The binder covers a largely hydrophobic stretch of β-strands, with the loops and helical residues at its rim, on the RNA-binding protein Hfq from Verminephrobacter eiseniae. All structures and binding effects here come from computation, and experiments might show something different.

Target sequence: MSNKGQLLQEPFLNTLRREHVPVSIYLVNGIKLQGQIESFDQYVVLLRNTVTQMVFKHAISTIVPGRAVHFSTAEPADANSNNG

Starting nanobody (VHH): QVQLVESGGALVQPGGSLRLSCAASGFTFSNAFMRWYRQAPGKEREWVAGIDPSGSTTSYEDSVKGRFTISRDDARNTVYLQMNSLKPEDTAVYYCAAADRRLERPIVSTLYWGQGTQVTVSS

The two are predicted to dock like this:
């Protein structure tokens, strides 16, 4: 369902940030930005490329990872016993 | 070239107050969103407060609402953070940040960082 809920979910954004995933951020005004997520808060996303760009969350249409990502709200230590 | 110079960081007791200043140059201050961030030891930098170019819209991270006030003085190219009722968890290096809108677009801006000023809240 809600794309806005997914864009605002911390596990998704945190995974992109922690793993340094290249992303494309598409804005509601048609602009496409590329870089890596440096940080985020309830109002903005900071996107790093040659500079740091501040992007308001409500102006984001979608965030597209440049590679497949997996995230989980449960990161148990048993991942090492189950081969990942 | 954009420069942001923070000042006013100090050692204060819990419950105390402190006012941080950030002097800005190298861009049109009246067109900039100004933000404060902080970074405690071993933690990532986190947003604290923001103020839009007109000064009419301010925003705060939940843990500082009602205790911290962001303001700006466009005549002095300066943004302030008034911090009241300080707690030990407010201990951090505080950074000023400016989103310089240099005609790029109202919803995306290049963000510039200051060098930071240390705030320590301790008995």
């Amino acid at each position: 369902m809600s794309n806005k809920g997914q864009l605002l979910q911390e596990p998704f954004l945190n995974t992109l940030r922690r793993e340094h995933v290249p992303v494309s951020i598409y804005l509601v005004n048609g602009i496409k930005l590329q870089g890596q997520i440096e940080s985020f808060d309830q109002y903005v996303v900071l996107l790093r490329n040659t500079v740091t760009q501040m992007v308001f969350k409500h102006a984001i249409s979608t965030i597209v990872p440049g590679r497949a990502v997996h995230f989980s709200t449960a990161e148990p230590a048993d991942a090492n016993s189950n081969n990942g | 070239q954009v420069q942001l110079v923070e000042s006013g960081g100090a050692l204060v007791q819990p419950g105390g107050s402190l006012r941080l200043s950030c002097a800005a140059s190298g861009f049109t201050f009246s067109n900039a969103f100004m933000r404060w961030y902080r970074q405690a030891p071993g933690k990532e930098r986190e947003w604290v407060a923001g103020i839009d170019p007109s000064g009419s819209t301010t925003s705060y991270e939940d843990s500082v609402k009602g205790r911290f006030t962001i303001s700006r003085d466009d005549a002095r190219n300066t943004v302030y953070l008034q911090m009241n009722s300080l707690k030990p968890e407010d201990t951090a290096v505080y950074y000023c940040a400016a989103a310089d809108r240099r005609l790029e677009r109202p919803i995306v801006s290049t963000l510039y960082w200051g060098q930071g000023t240390q705030v320590t809240v301790s008995s």

Numbering runs sequentially along each chain and follows no antibody scheme. At the start, the binder's CDR3 lies along a target strand, making backbone hydrogen bonds to target T52 and M54, while CDR1, CDR2 and framework residues cover the adjoining surface. Each mutant is made from the best design so far and compared with it.

The first edit, R35->V in CDR1, replaces an arginine that forms a salt bridge with target D41 and rests on V44. Predicted affinity decreases sharply, and the mutant has no reliable bound pose. Valine is short and uncharged, so loss of the salt bridge is the likely cause.

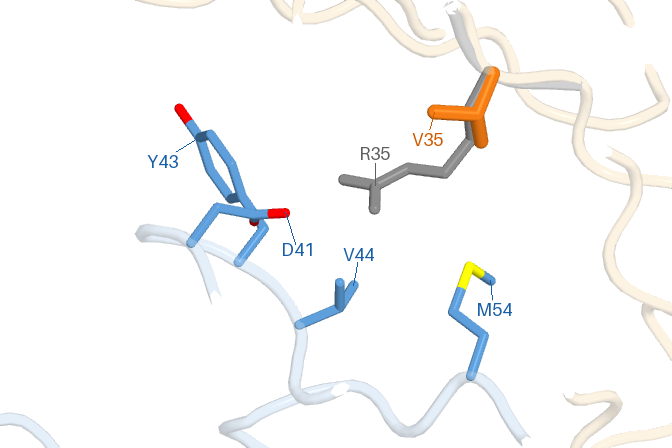
R35->V is overlaid on the earlier pose, with the old side chain gray, the new one orange and target D41, Y43, V44 and M54 blue. Only one of the repeated predictions is pictured each time, with dashes for its possible hydrogen bonds; some don't hold up in repeat predictions, and the text doesn't count them.

A99->V and T110->E change CDR3 residues that touch target M54 and V51, respectively. The mutant is far inferior by the score and cannot be placed with confidence. Valine may crowd the methionine, or glutamate may sit poorly beside nonpolar V51, but neither edit is tested alone.

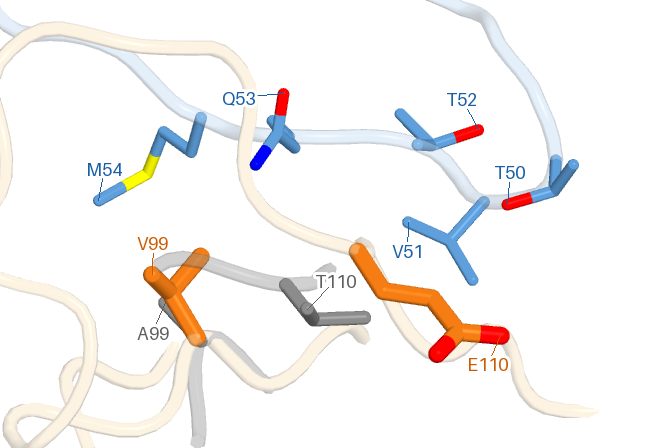
A99->V and T110->E are overlaid on the earlier pose along target T50 to M54.

R105->K and S109->T are conservative CDR3 edits, at an arginine lying against target I31 and a serine whose backbone bonds to M54. The pair is predicted to be harmless, with no clear gain, and is not kept. K105 has no lasting contact, while T109 retains the bond and adds packing on M54. Binder W113 gains a hydrogen bond to target T52, but packing contacts with target F56, N29 and L27 are lost, so the changes may cancel.

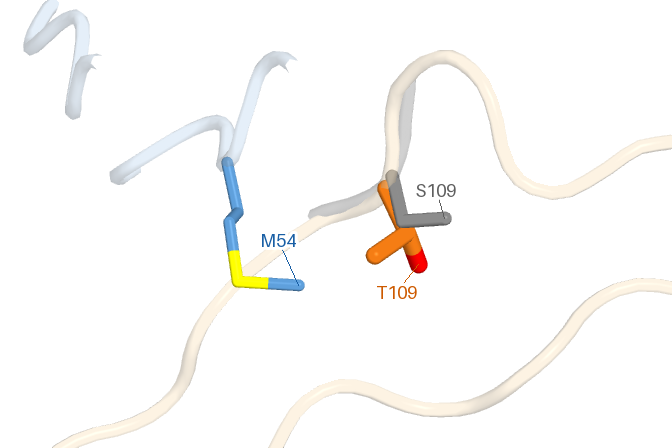
S109->T is shown beside target M54.

F33->S removes a CDR1 ring that covers target M54 and F56, and P106->L replaces a CDR3 proline with no stable contact. This mutant underperforms badly in silico, and its pose is uncertain. Serine cannot supply the ring's broad nonpolar face, a plausible cause, although leucine could also reshape the loop.

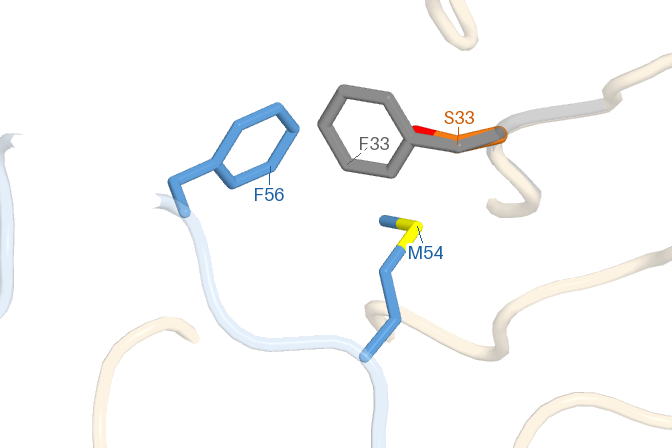
F33->S is overlaid on the earlier pose by target M54 and F56.

V108->E alters a CDR3 valine nestled among target L27, L33 and Q53. The edit is predicted to be very harmful, leaving no dependable pose. Burying a carboxylate between leucines probably strips it of water without offering a compensating charge.

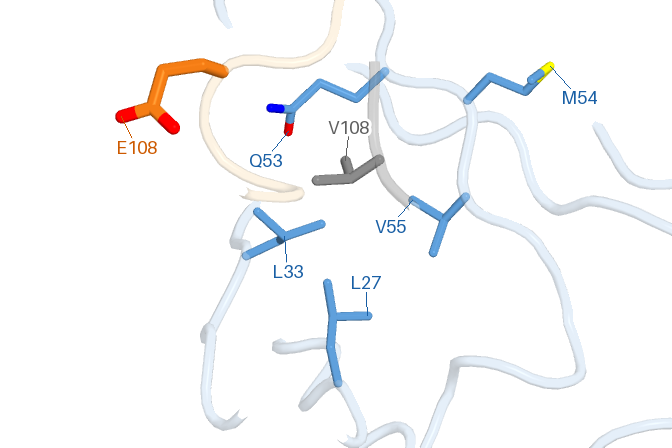
V108->E is overlaid on the earlier pose among target L27, L33, Q53 and V55.

R35->K keeps a positive charge on the partner of target D41, while T110->E puts a negative one on the residue touching V51. The modelled interface deteriorates severely, with no settled binding mode. Lysine may lack the reach and forked hydrogen bonding of arginine, but T110->E also appears in an earlier poor mutant and could be responsible.

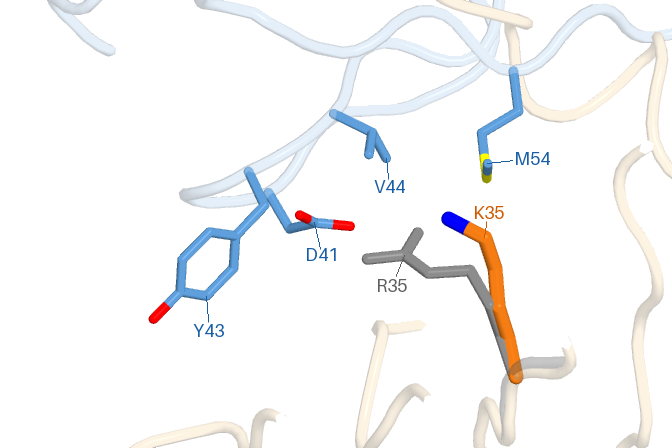
R35->K is overlaid on the earlier pose near target D41 and V44.

V108->H and L111->Q make CDR3 more polar. The valine contacts target L27, L33 and Q53; the leucine lies on L46, T52 and M54 and bonds to the T52 backbone. Predicted affinity decreases greatly, and no trustworthy pose emerges. Either edit, or both, could be disrupting hydrophobic packing.

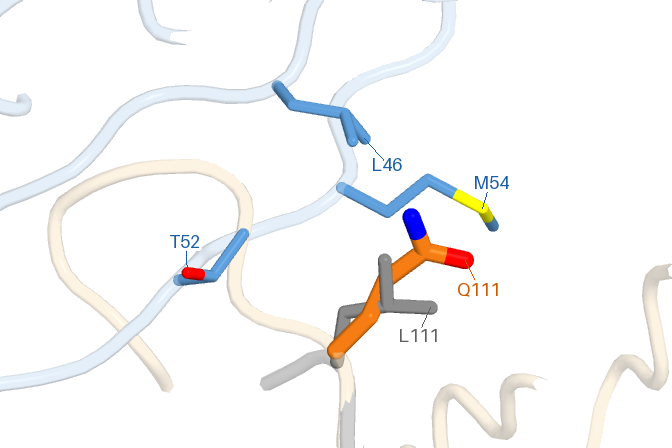
L111->Q is overlaid on the earlier pose against target L46, T52 and M54.

S59->V changes the CDR2 serine beside target Y43, and I107->V shortens a CDR3 isoleucine touching L27, N29 and A59. The mutant is inferior by the score, and its placement is uncertain. The contacts do not explain why these modest edits carry a cost.

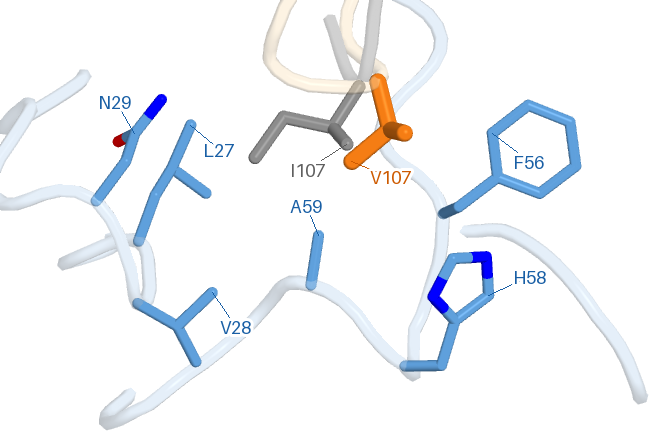
I107->V is shown near target L27, N29, F56 and A59.

V108->T introduces a hydroxyl where valine meets target L27, L33 and Q53, and T110->L enlarges the residue on V51. The pair strongly underperforms in silico and yields no reliable pose. Threonine nearly matches valine in shape, so polarity may be the problem, though the bulkier leucine could also be at fault.

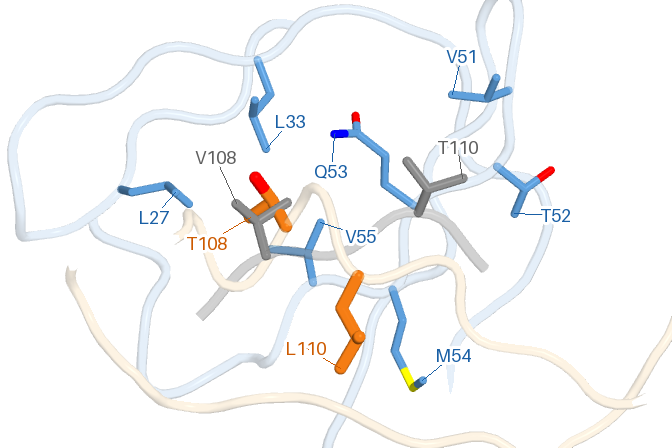
V108->T and T110->L are shown with target L27, L33, V51 and Q53.

R35->F and R105->H replace the arginine that engages target D41 and V44 and the one that leans on I31. Together they are predicted to be highly harmful, and the binder has no well-defined position. Phenylalanine offers bulk but no charge, which again suggests that D41 needs its partner.

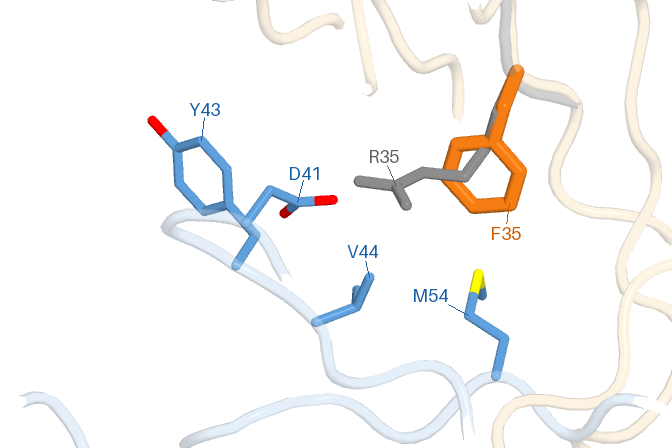
R35->F is overlaid on the earlier pose near target D41, Y43 and V44.

R35->H and R105->K alter the same arginines, the first on target D41 and V44 and the second on I31. The mutant is far inferior by the score, with no credible pose. Since R105->K is tolerated alongside S109->T, suspicion falls on histidine, which is shorter than arginine and mostly neutral.

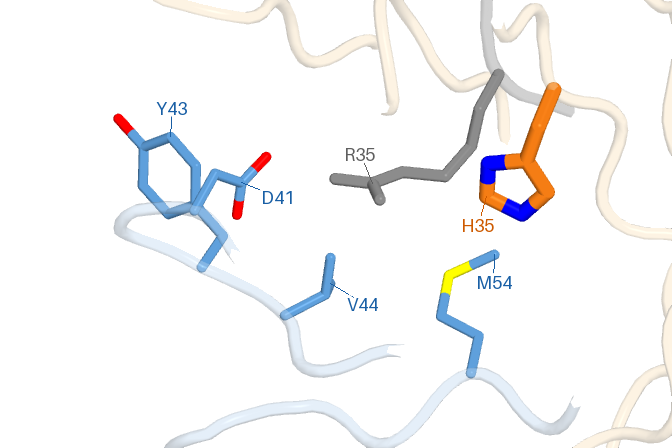
R35->H is shown with target D41, Y43, V44 and M54.

I107->G removes the side chain that touches target L27, N29 and A59. Predicted affinity increases, and this mutant becomes the best design so far. G107 makes a backbone hydrogen bond to target F56, extending the pairing along T52 and M54. Glycine's small size and flexibility probably let the main chain approach in a way that β-branched isoleucine and valine hinder.

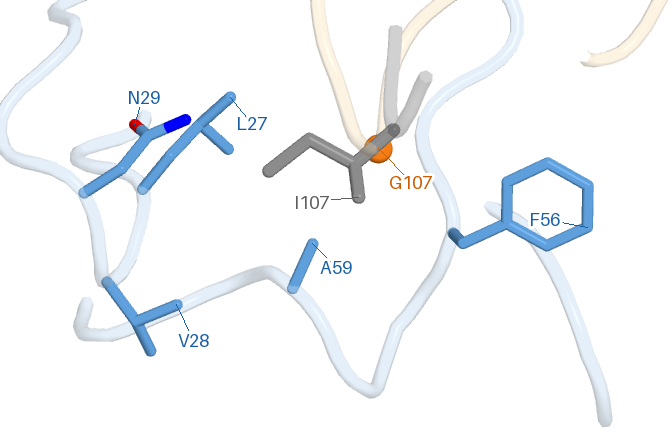
I107->G is shown with target L27, N29, F56 and A59.

With G107 in place, F33->Y adds a hydroxyl to the ring on target M54 and F56, and S109->A removes one from the residue bonded to the M54 backbone. The mutant outperforms the best design so far in silico, and both edits are carried forward. Y33 and A109 keep the same partners, so the contacts reveal neither why it gains nor which edit matters.

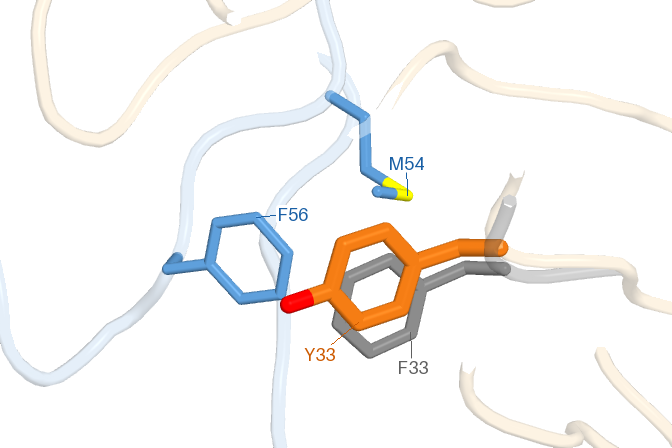
F33->Y is shown against target M54 and F56.

P106->G replaces a proline that now grazes target L27 and N29, and A109->V enlarges the alanine paired with the M54 backbone. The modelled interface improves greatly, and both edits are kept. G106 only brushes target L27, N29 and A59, while V109 holds the backbone bond and adds packing on M54. Binder W113 gains packing and a hydrogen bond with target T52, and binder E44 trades its salt bridge with target R17 for simple contact. Binder R35 and A99 lose touch with target V44 and M54, respectively. Valine's preference for strands and glycine's freedom to turn may together seat CDR3 better, though their shares cannot be separated.

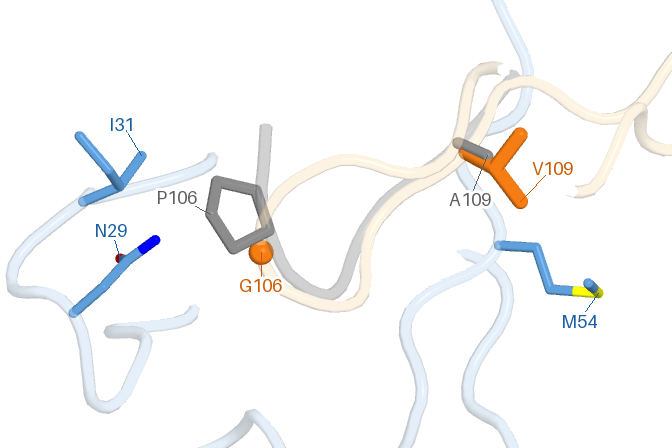
A109->V and P106->G are shown with target N29, I31 and M54.

G107->I restores isoleucine where glycine bonds to the backbone of target F56. Predicted affinity decreases steeply. The isoleucine contacts target L27 and N29, but the F56 bond is gone. Binder R35 and A99 regain their earlier packing, while E44 and W113 lose some. This single edit suggests that backbone pairing is worth more here than side-chain contact.

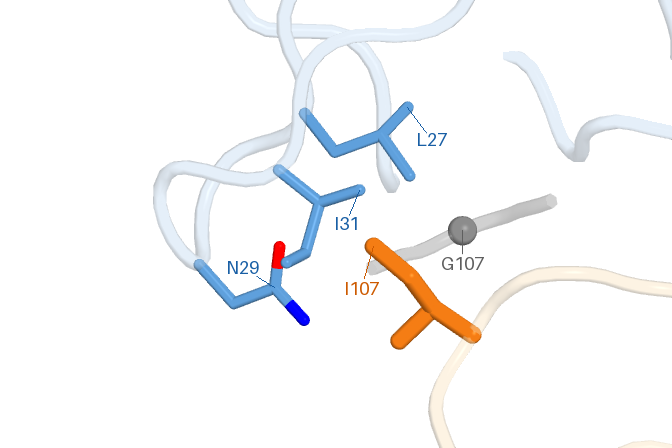
G107->I is shown near target L27, N29 and I31, with the old binder overlaid on the new pose.

R105->P changes an arginine that by now has no persistent contact, and G107->I replaces the glycine bonded to target F56. The combination is predicted to be very harmful. P105 only skims target I31, and I107 meets L27, N29 and A59 without the backbone bond. Isoleucine alone could account for the loss, and proline does not rescue it.

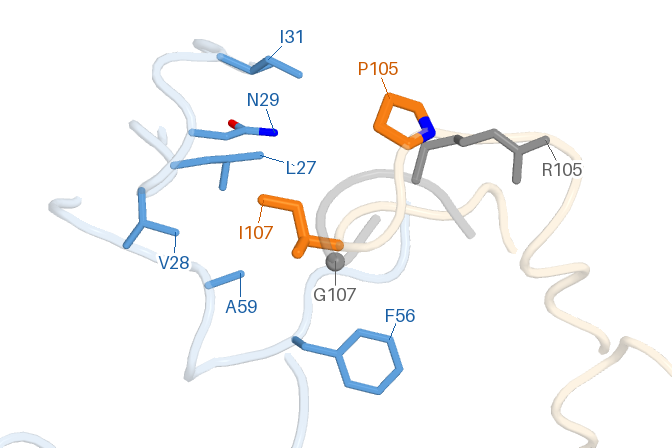
G107->I and R105->P are shown with target L27, N29, I31, F56 and A59.

Y33->F takes the hydroxyl off the ring on target M54 and F56, and L111->N replaces the leucine seated on L46, T52 and M54. The modelled interface deteriorates drastically, leaving no convincing pose. Because F33 makes the same contacts as Y33 in earlier designs, the likelier cause is the small polar asparagine in a hydrophobic site.

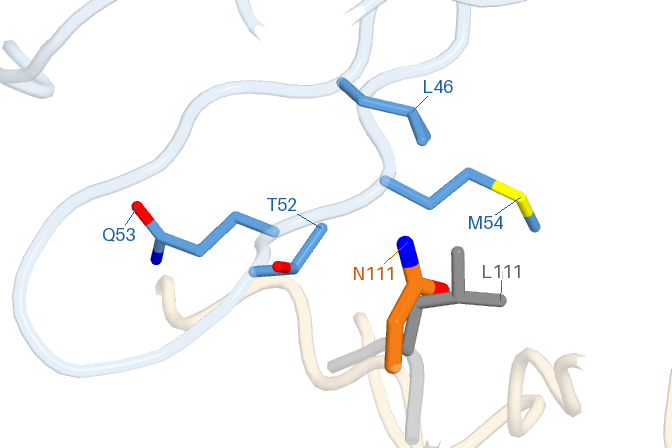
L111->N is overlaid on the earlier pose by target L46, T52 and M54.

The best design overall carries F33->Y, P106->G, I107->G and S109->V, the last by way of alanine. It is far superior to the start by the score, and its interface is predicted with confidence.

Final sequence: QVQLVESGGALVQPGGSLRLSCAASGFTFSNAYMRWYRQAPGKEREWVAGIDPSGSTTSYEDSVKGRFTISRDDARNTVYLQMNSLKPEDTAVYYCAAADRRLERGGVVTLYWGQGTQVTVSS

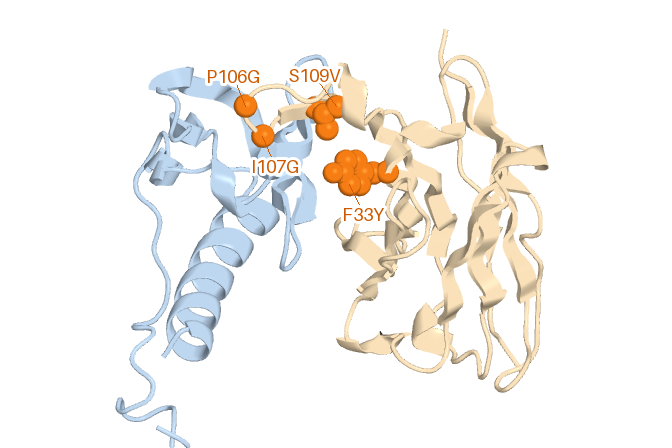
The final complex has the target in pale blue and the binder in pale orange, with side chains that differ from the start as orange spheres.

Against this target, the predictions favor a CDR3 that pairs with the exposed strand, with binder positions 107, 109 and 111 bonding to the backbone of target F56, M54 and T52. They prefer glycine at 107, and glycine at 106 together with valine at 109. Nonpolar side chains flank this pairing: binder V108 against target L27, L33 and V55, and binder L111 against target L46 and M54, supported by framework Y37 and W113. In CDR1, they favor an aromatic ring at 33 over target M54 and F56, and arginine at 35 to meet target D41. They argue against glutamate at 108 and isoleucine at 107, and against replacing R35. On the less direct evidence of paired edits, they also discourage other polar residues at 108, polar replacements for L111, serine at 33, and glutamate or leucine in place of T110.